# Design review: a nanobody against EIF1AD

The nanobody covers a surface of the probable RNA-binding protein EIF1AD built mostly from strands and loops, with a helix at one edge. That surface offers a hydrophobic patch, a proline-containing turn with exposed backbone, and a polar margin bearing arginines.

Target sequence: MSKTTKKKHVTKEVMDDFVLPEEKEQIVMVTAGRGNNLHEVQDPSGNRFLVSMPTKFRKNVWIKRGDFIIVNPIEEGDRVKAEIVSILYKDQIKYIKDEGKW

Starting nanobody: QVQLQESGGGLVEAGGSLRLSCLGSGLTESFYAVGWFRQAPGKEREFVASIMFEFGLTNYADSVKGRFTISRDNAKNTVYLQMSSLKPEDTAVYYCAGLTYYGDQVWGQGTQVTVSS

Computed backbone of the complex, before any changes:
């Protein structure tokens, strides 16, 4: 959690590449952090599973319970079912809504 | 503490329509999403549809796409499931569930939908 302008500015770096979910991707809600770059999420069907945060995200990019993210399924995942593709913030949410994809 | 109450179930002929309602005061304050689920006799409960309030994002099970529509009316604290082109295999008890930011699910009592041929 950060309320500083600089942390929000770094977070908006991800939003400069406004993207829509691809065919196999889905939007999920973060329910918990699990360490080791793993997070527990809940999908629209109410299913909970683990997702991984790829190394391309900076250390100062934080996600927490209540955040929404786009994930891409991992075909051979055992306990980790998907990888984080994007972190959705309120400005990104408005963009997705304005594009008529929601 | 929000409680959910379904209504609108009943008997309908195949090809017919029903609208289910899920009422709960403060839905958008308590839940990030509401979903509809159903359970037919001898089967496990399955996902039908959901709506995420922040985005207005809707999701549907493949078996109901194009026939069912989920929507909300914030002024009435209600989420609806409009069911059309009903089939006998849609017969089930339908439940609404509120999904919290902690991953918990708050369930209604269920409403019976029976589709006759």
């Amino acid at each position: 959690m950060s309320k500083t302008t600089k942390k929000k500015h770094v977070t908006k770096e991800v939003m400069d590449d406004f993207v829509l979910p691809e065919e196999k991707e889905q939007i999920v809600m973060v329910t918990a952090g699990r360490g080791n770059n793993l997070h527990e999420v809940q999908d629209p069907s109410g299913n909970r599973f683990l997702v991984s945060m790829p190394t391309k995200f900076r250390k100062n990019v934080w996600i927490k319970r209540g955040d929404f993210i786009i994930v891409n399924p991992i075909e051979e995942g055992d306990r980790v079912k998907a990888e984080i593709v994007s972190i959705l913030y309120k400005d990104q949410i408005k963009y997705i809504k304005d594009e008529g994809k929601w | 503490q929000v409680q959910l109450q379904e209504s609108g179930g009943g008997l309908v002929e195949a090809g017919g329509s029903l609208r289910l309602s899920c009422l709960g005061s403060g839905l958008t304050e308590s839940f990030y999403a509401v979903g509809w689920f159903r359970q037919a006799p001898g089967k496990e409960r399955e996902f039908v549809a959901s709506i995420m309030f922040e985005f207005g994002l809707t999701n549907y099970a493949d078996s109901v796409k194009g026939r069912f529509t989920i929507s909300r009316d914030n002024a009435k604290n209600t989420v609806y499931l409009q069911m059309s082109s009903l089939k006998p295999e849609d017969t089930a008890v339908y439940y609404c569930a509120g999904l919290t930011y902690y991953g918990d699910q708050v369930w209604g009592q269920g409403t019976q939908v029976t589709v006759s041929s």

Numbering runs sequentially along each chain and follows no antibody scheme. At the start, the binder's CDR2 lies over target I27, F68, L88, I93 and W102 and reaches the turn at P44. CDR1 meets target M29, Q42 and F68, while CDR3 extends toward target G46, R65 and G66.

All structures and outcomes here are computational predictions, and none has been tested in the laboratory. Each mutant is compared with the reference, meaning the best design up to that point.

## 1. D104Q

Binder D104, in CDR3, only grazes target R48, and glutamine removes its negative charge. For the D104Q mutant, predicted affinity falls sharply relative to the reference.

The mutant cannot be placed on the target with confidence. Aspartate may supply an attraction to the arginine that needs no close contact, although so faint a touch does not explain the size of the loss.

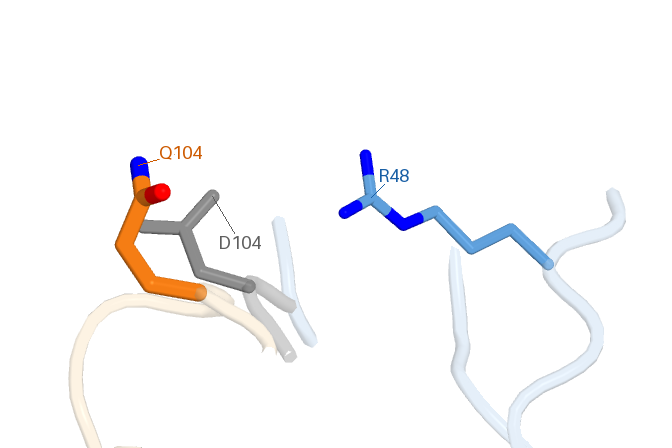
D104Q laid onto the reference pose near target R48, with the old side chain gray, the new one orange and the target blue. Only one of the repeated predictions is pictured each time, with dashes for its possible hydrogen bonds; the text follows the consensus of the predictions, so the two can differ.

## 2. S50E

Binder S50, in CDR2, hydrogen bonds to the backbone of target P44. Taken on its own, S50E is predicted to disfavor binding strongly.

No dependable binding geometry emerges. Glutamate probably suffers twice here: it cannot donate a hydrogen bond as the serine hydroxyl does, and it brings a charge against the turn with no obvious partner.

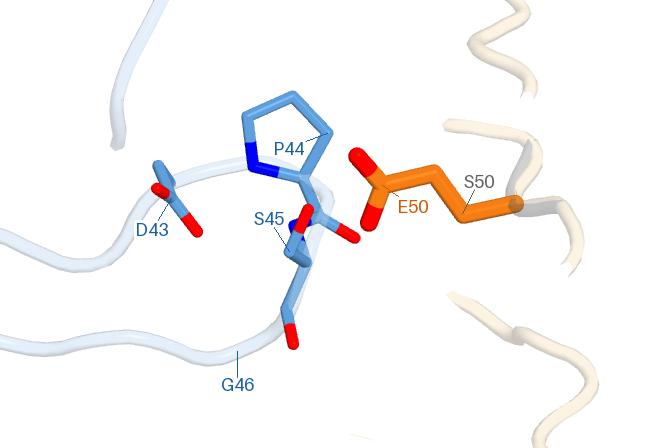
S50E superposed on the reference pose, with target D43, P44, S45 and G46.

## 3. L57F

Binder L57, in CDR2, rests against target I27 and W102, and phenylalanine is a larger, flatter hydrophobe. The modelled interface of L57F is likely about equal to that of the reference, so leucine stays.

F57 keeps the contact with target I27 but not with W102. The ring seems to be an adequate hydrophobic substitute whose extra size buys nothing.

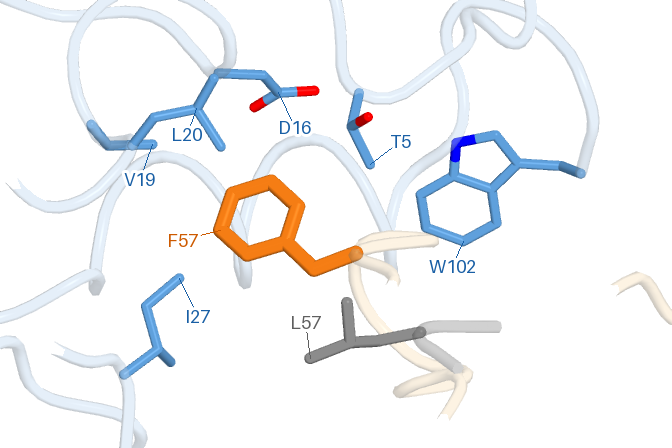
L57F with nearby target residues, including V19, L20, I27 and W102.

## 4. M52E

Binder M52, in CDR2, lies against target P44 and F68. Under M52E, computed affinity for the target goes down steeply.

The mutant's placement is too uncertain to assign contacts. Glutamate is close to methionine in length, which points to chemistry as the cause. A carboxylate would have to shed water to sit against proline and phenylalanine rings, and would get little in return.

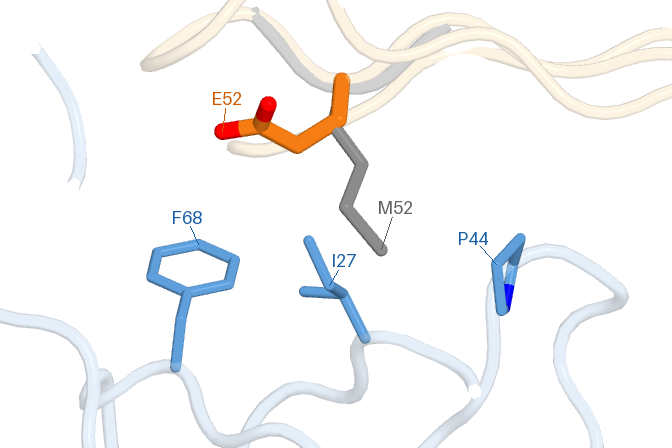
M52E laid onto the reference pose, with target I27, P44 and F68.

## 5. Y101R

Binder Y101, in CDR3, leans on target M29 and G66. Carrying Y101R, the modelled complex appears less stable than the reference.

R101 contacts target F68 instead of those partners. A flat ring probably covers methionine and glycine better than a flexible, charged chain can, and the nearby target R65 may make a positive charge less welcome.

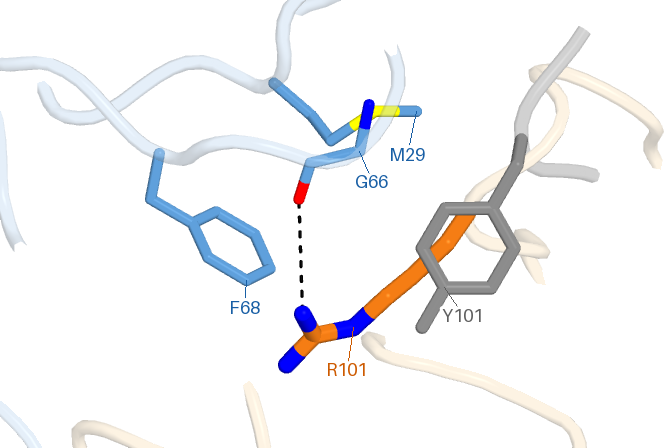
Y101R with target M29, G66 and F68.

## 6. G103D

Binder G103, in CDR3, hydrogen bonds through its backbone to target Q42. The predicted verdict on G103D is that it is severely destabilizing for binding.

There is no reliable pose to inspect. Glycine permits close approach and backbone angles that other residues resist, so an added side chain may crowd the target or bend the loop away from its hydrogen bond.

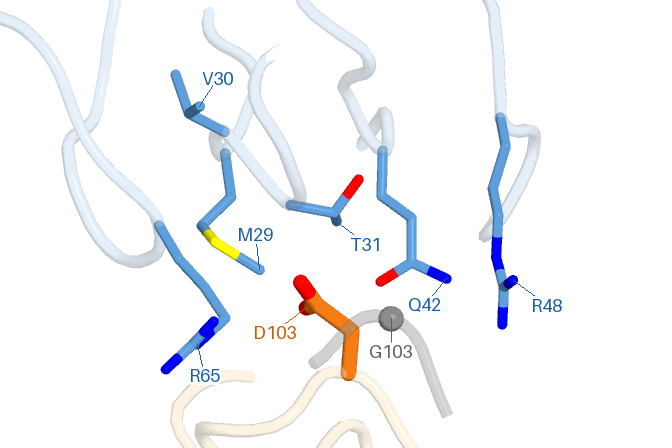
G103D superposed on the reference pose, with target residues including M29, Q42, R48 and R65.

## 7. G103E

The same binder glycine, with its backbone bond to target Q42, now becomes a longer acid. For the G103E mutant, expected affinity falls far below that of the reference.

Again the binder finds no convincing placement. Extra reach does not rescue an acid here, despite the nearby target R48 and R65. Both results suggest a need for glycine, although two acidic replacements cannot separate the effect of bulk from that of charge.

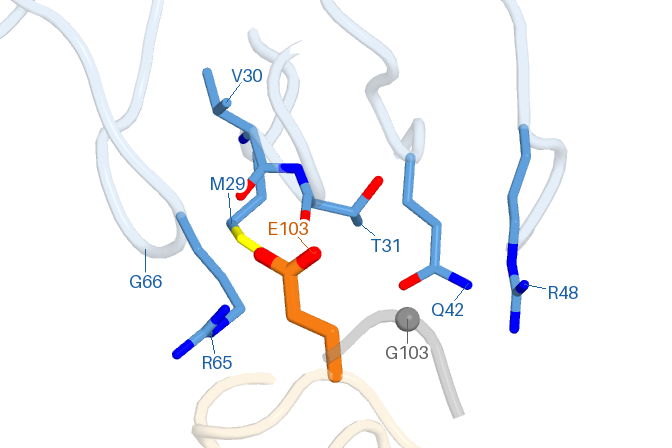
G103E laid onto the reference pose, with target residues including T31, Q42, R48 and R65.

## 8. L99W

Binder L99, in CDR3, makes only glancing contact with target Q42, D43, P44 and G46. By itself, L99W appears to disfavor binding in the prediction.

W99 presses against target Q42, P44, S45 and G46 and hydrogen bonds to the P44 backbone. Elsewhere, binder Y32 gains a bond to the backbone of target Q42, and binder E54 forms a salt bridge with target K97. However, binder G103 loses its backbone bond to target Q42. The bulky indole may displace CDR3, at a cost that the added contacts do not repay.

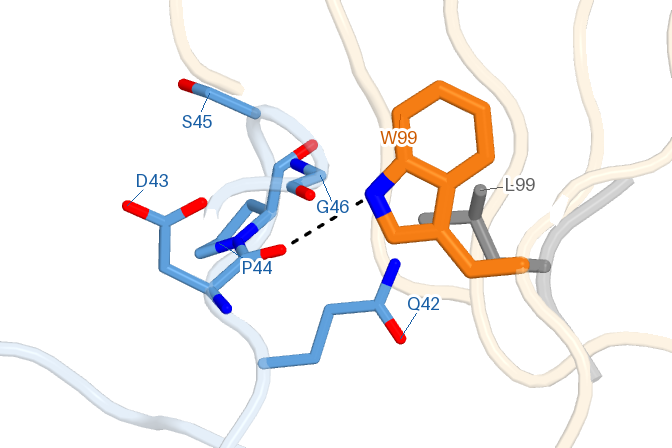
L99W beside target Q42, D43, P44, S45 and G46.

## 9. L57P

Proline replaces binder L57, the CDR2 residue that touches target I27 and W102. The modelled interface of L57P is likely far worse than that of the reference.

No trustworthy arrangement of the complex results. Proline restricts the backbone and removes its amide hydrogen. Since phenylalanine is tolerated here, a distorted CDR2 is a more plausible cause than a strict need for leucine.

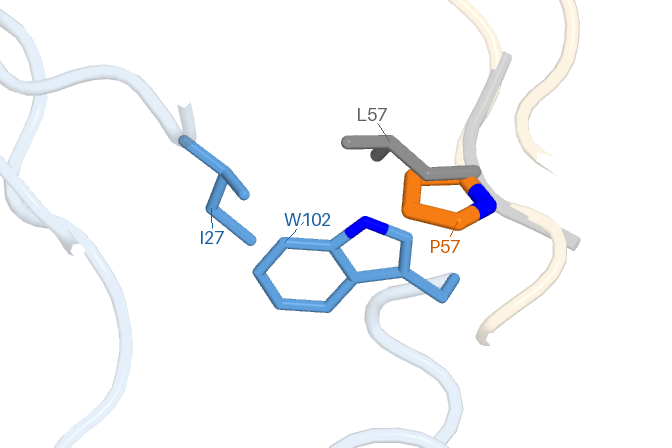
L57P superposed on the reference pose, with target I27 and W102.

## 10. L99F

Binder L99, loosely placed beside target Q42, D43, P44 and G46, now becomes phenylalanine. Under L99F, predicted affinity goes up, and this mutant becomes the reference.

F99 settles against target S45 and G46, and binder G103 keeps its hydrogen bond. Compared with tryptophan, the smaller ring seems able to fill the space by the turn without disturbing the rest of CDR3.

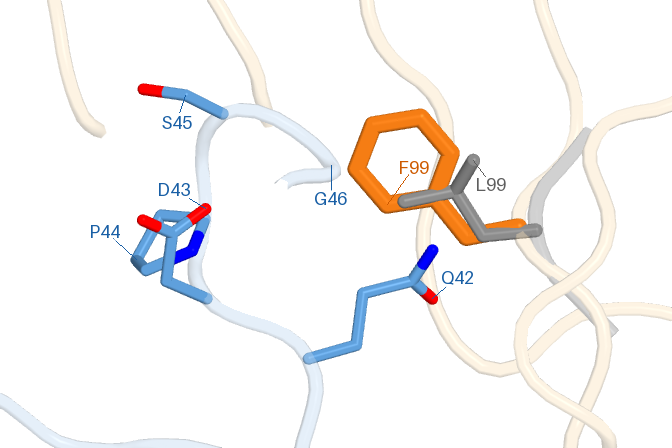
L99F beside target Q42, D43, P44, S45 and G46.

## 11. Q105I

Binder Q105, in CDR3, hydrogen bonds to the backbone of target G46. Carrying Q105I, the computed complex appears more stable than the reference. The edit is kept, making L99F/Q105I the reference.

I105 gives up the hydrogen bond and only brushes target Q42 and G46, so the contacts do not explain the gain. Possibly the bond is worth little in competition with water, while a beta-branched residue steadies the base of the loop.

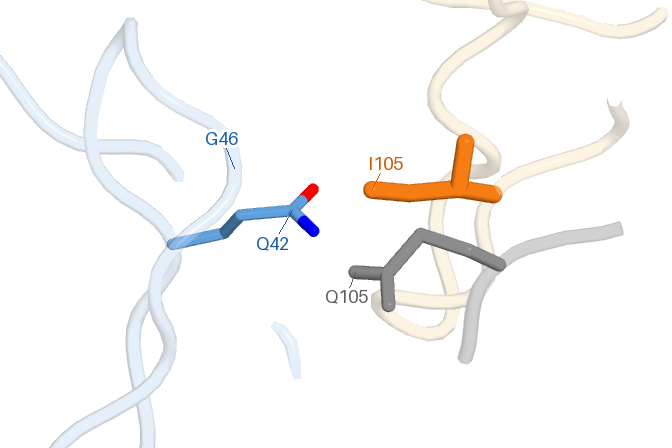
Q105I with target Q42 and G46.

## 12. T100D

Binder T100, in CDR3, scarcely reaches target M29 and Q42. The computed verdict on T100D is neutral for binding, and threonine is retained.

D100 has the same marginal contacts. The side chain probably contributes little directly, which would let one short polar residue stand in for another.

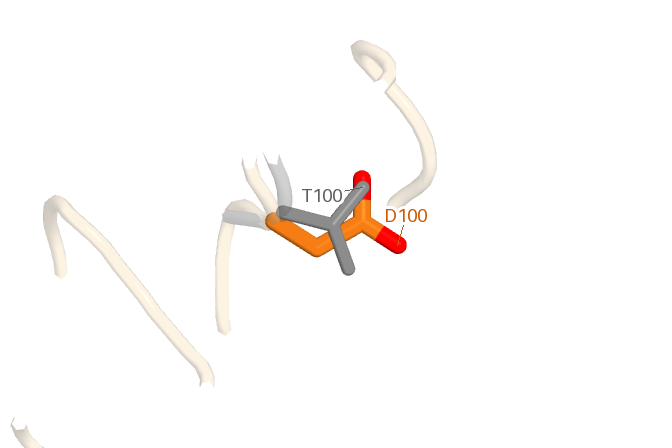
T100D, with no target residue close enough to be drawn.

## 13. T100E

Binder T100, at the fringe of target M29 and Q42, now takes the longer acid. For the T100E mutant, predicted affinity falls relative to the reference.

E100 itself still hardly meets the target, but its neighbors' contacts change. Binder Y102 gains a backbone hydrogen bond to target R48, while binder Y101 loses the packing against target R65 that it has in the reference. Because aspartate is tolerated, charge alone is an unlikely cause, and the longer chain may instead shift the loop.

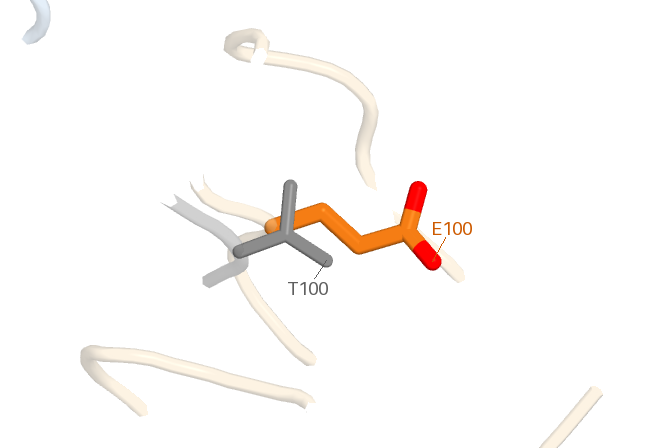
T100E, with no target residue near enough to appear.

## 14. Y32N

Binder Y32, in CDR1, sits against target M29 and F68 and hydrogen bonds to target Q42. Taken on its own, Y32N is expected to disfavor binding heavily.

The mutant has no well-defined position on the target. Asparagine can form hydrogen bonds, but it is probably too short to reach the same partner, and it has no ring to cover the hydrophobic surface.

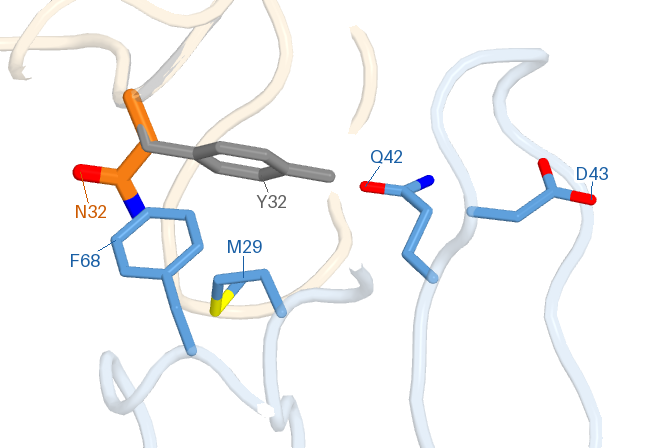
Y32N laid onto the reference pose, with target M29, Q42, D43 and F68.

## 15. S50A

Alanine removes the hydroxyl through which binder S50 bonds to the backbone of target P44. The predicted interface of S50A is likely worse than that of the reference.

A50 merely skims target P44, and a new backbone bond from binder Y102 to target R48 does not make up the difference. With so little change in size, the lost hydrogen bond is the simplest explanation.

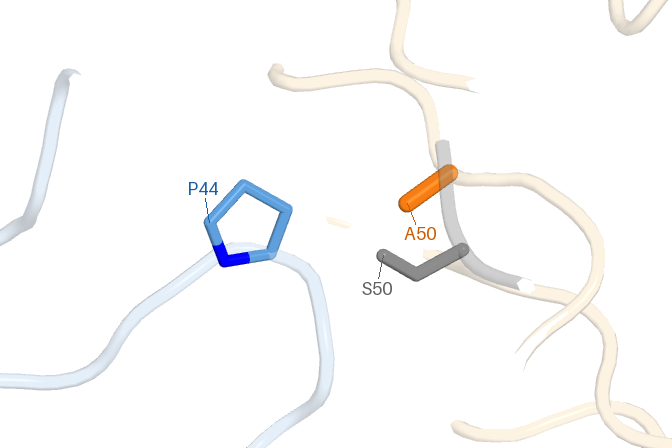
S50A beside target P44.

## 16. S50F

Binder S50 next trades its hydroxyl, bonded to the backbone of target P44, for an aromatic ring. Under S50F, modelled affinity goes down.

F50 lies against target P44, and the surrounding contacts rearrange. Binder F37 meets target S45, binder F55 gains a backbone bond to target K97, and binder L57 recovers a contact with target W102 that the current reference lacks. Meanwhile, binder M52 loses its packing with target I27 and P44, as does binder F55 with target F68. The ring probably forfeits the hydrogen bond and also pries CDR2 from the hydrophobic patch.

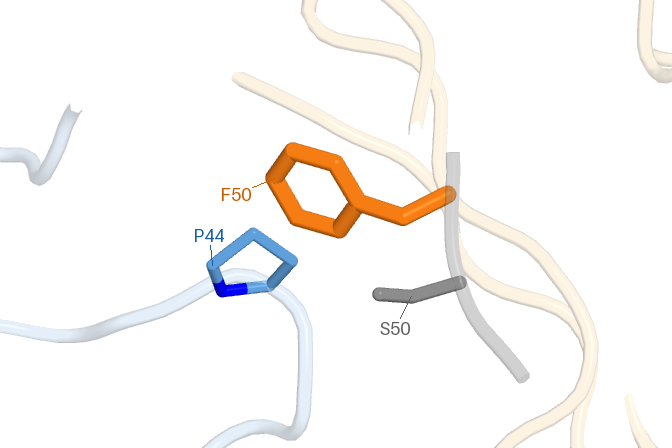
S50F beside target P44.

## 17. Y32W

Binder Y32, which covers target M29 and F68 and bonds to target Q42, becomes a larger aromatic. Carrying Y32W, the predicted complex appears more stable than the reference. The reference becomes Y32W/L99F/Q105I.

W32 preserves those interactions and adds packing against target Q42 and D43. Binder F99 gains contact with target P44, and binder L57 shifts from target I27 to W102. The indole likely suits this mixed surface because it offers a broader face while still donating a hydrogen bond.

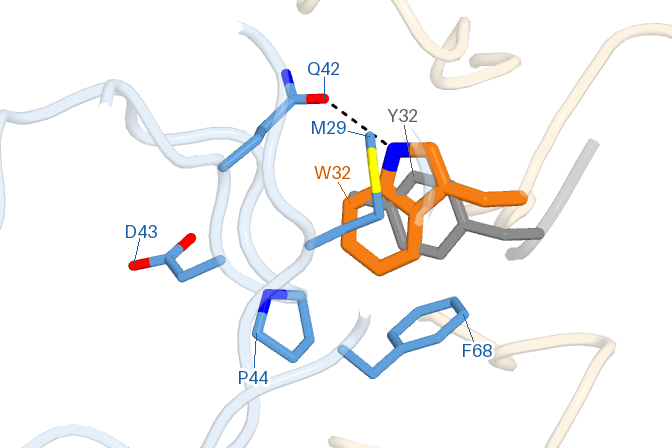
Y32W with target M29, Q42, D43, P44 and F68.

## 18. N59H

Binder N59, in CDR2, rests on target P44. The predicted verdict on N59H is neutral for binding, so asparagine stays.

H59 touches the same proline. Binder D104 gains a salt bridge with target R48, while binder E54 loses its backbone bond to target K97. These changes may offset each other, and either side chain seems to serve at position 59.

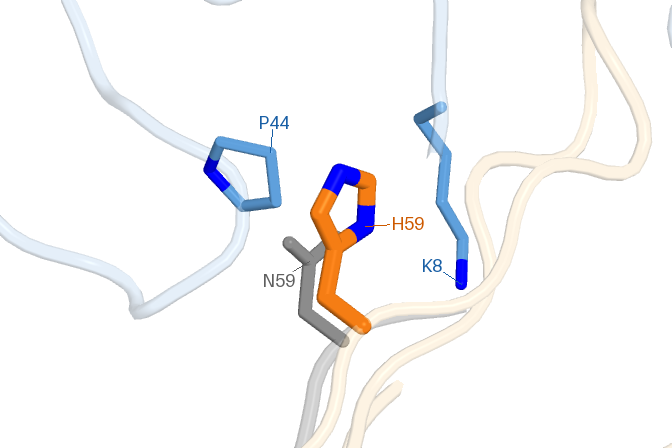
N59H with target K8 and P44.

## The resulting design

The best design overall is Y32W/L99F/Q105I. It is predicted to bind far better than the starting nanobody, and its interface is modelled with confidence.

Final sequence: QVQLQESGGGLVEAGGSLRLSCLGSGLTESFWAVGWFRQAPGKEREFVASIMFEFGLTNYADSVKGRFTISRDNAKNTVYLQMSSLKPEDTAVYYCAGFTYYGDIVWGQGTQVTVSS

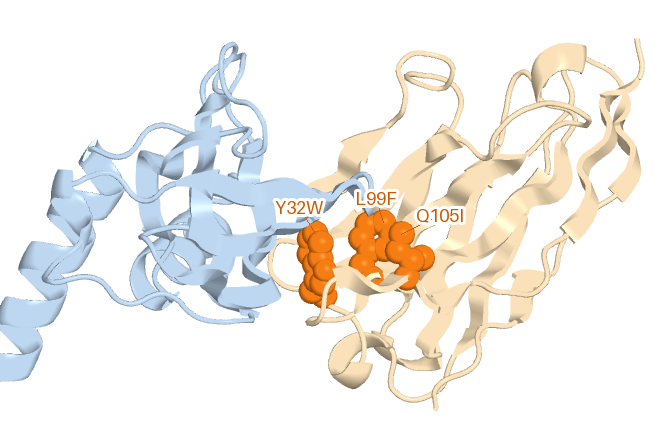
The whole final complex, with the target pale blue, the binder pale orange and the side chains of Y32W/L99F/Q105I as orange spheres.

## What this target wants from a binder

The predictions favor well-fitted aromatic rings around the target's Q42 to G46 segment. Binder position 32 does best with tryptophan, which spans target M29 and F68 while bonding to Q42. Binder position 99 prefers phenylalanine to both leucine and tryptophan, so size helps only up to a point. Binder position 101 favors tyrosine over arginine beside target M29, R65 and G66.

They also favor hydrophobic cover from CDR2, where binder M52, F55 and L57 together meet target I27, P44, F68, L88, I93 and W102. The case for binder F55 rests on contacts alone, since no mutant alters it. Small residues supply close hydrogen bonds, from binder S50 to the backbone of target P44 and from the backbone of binder G103 to target Q42. Binder D104 and I105 are both preferred to glutamine, for reasons the contacts leave open.

There is some latitude in the binder, as L57F, N59H and T100D each leave predicted binding about level. The predictions argue against acids at binder positions 50, 52 and 103, glutamate at 100, proline at 57, a short polar residue at 32, and removal of the hydroxyl at 50. Added contacts alone are a poor guide on this surface, where a larger side chain seems to pay only if the hydrogen bonds to target Q42 and P44 survive.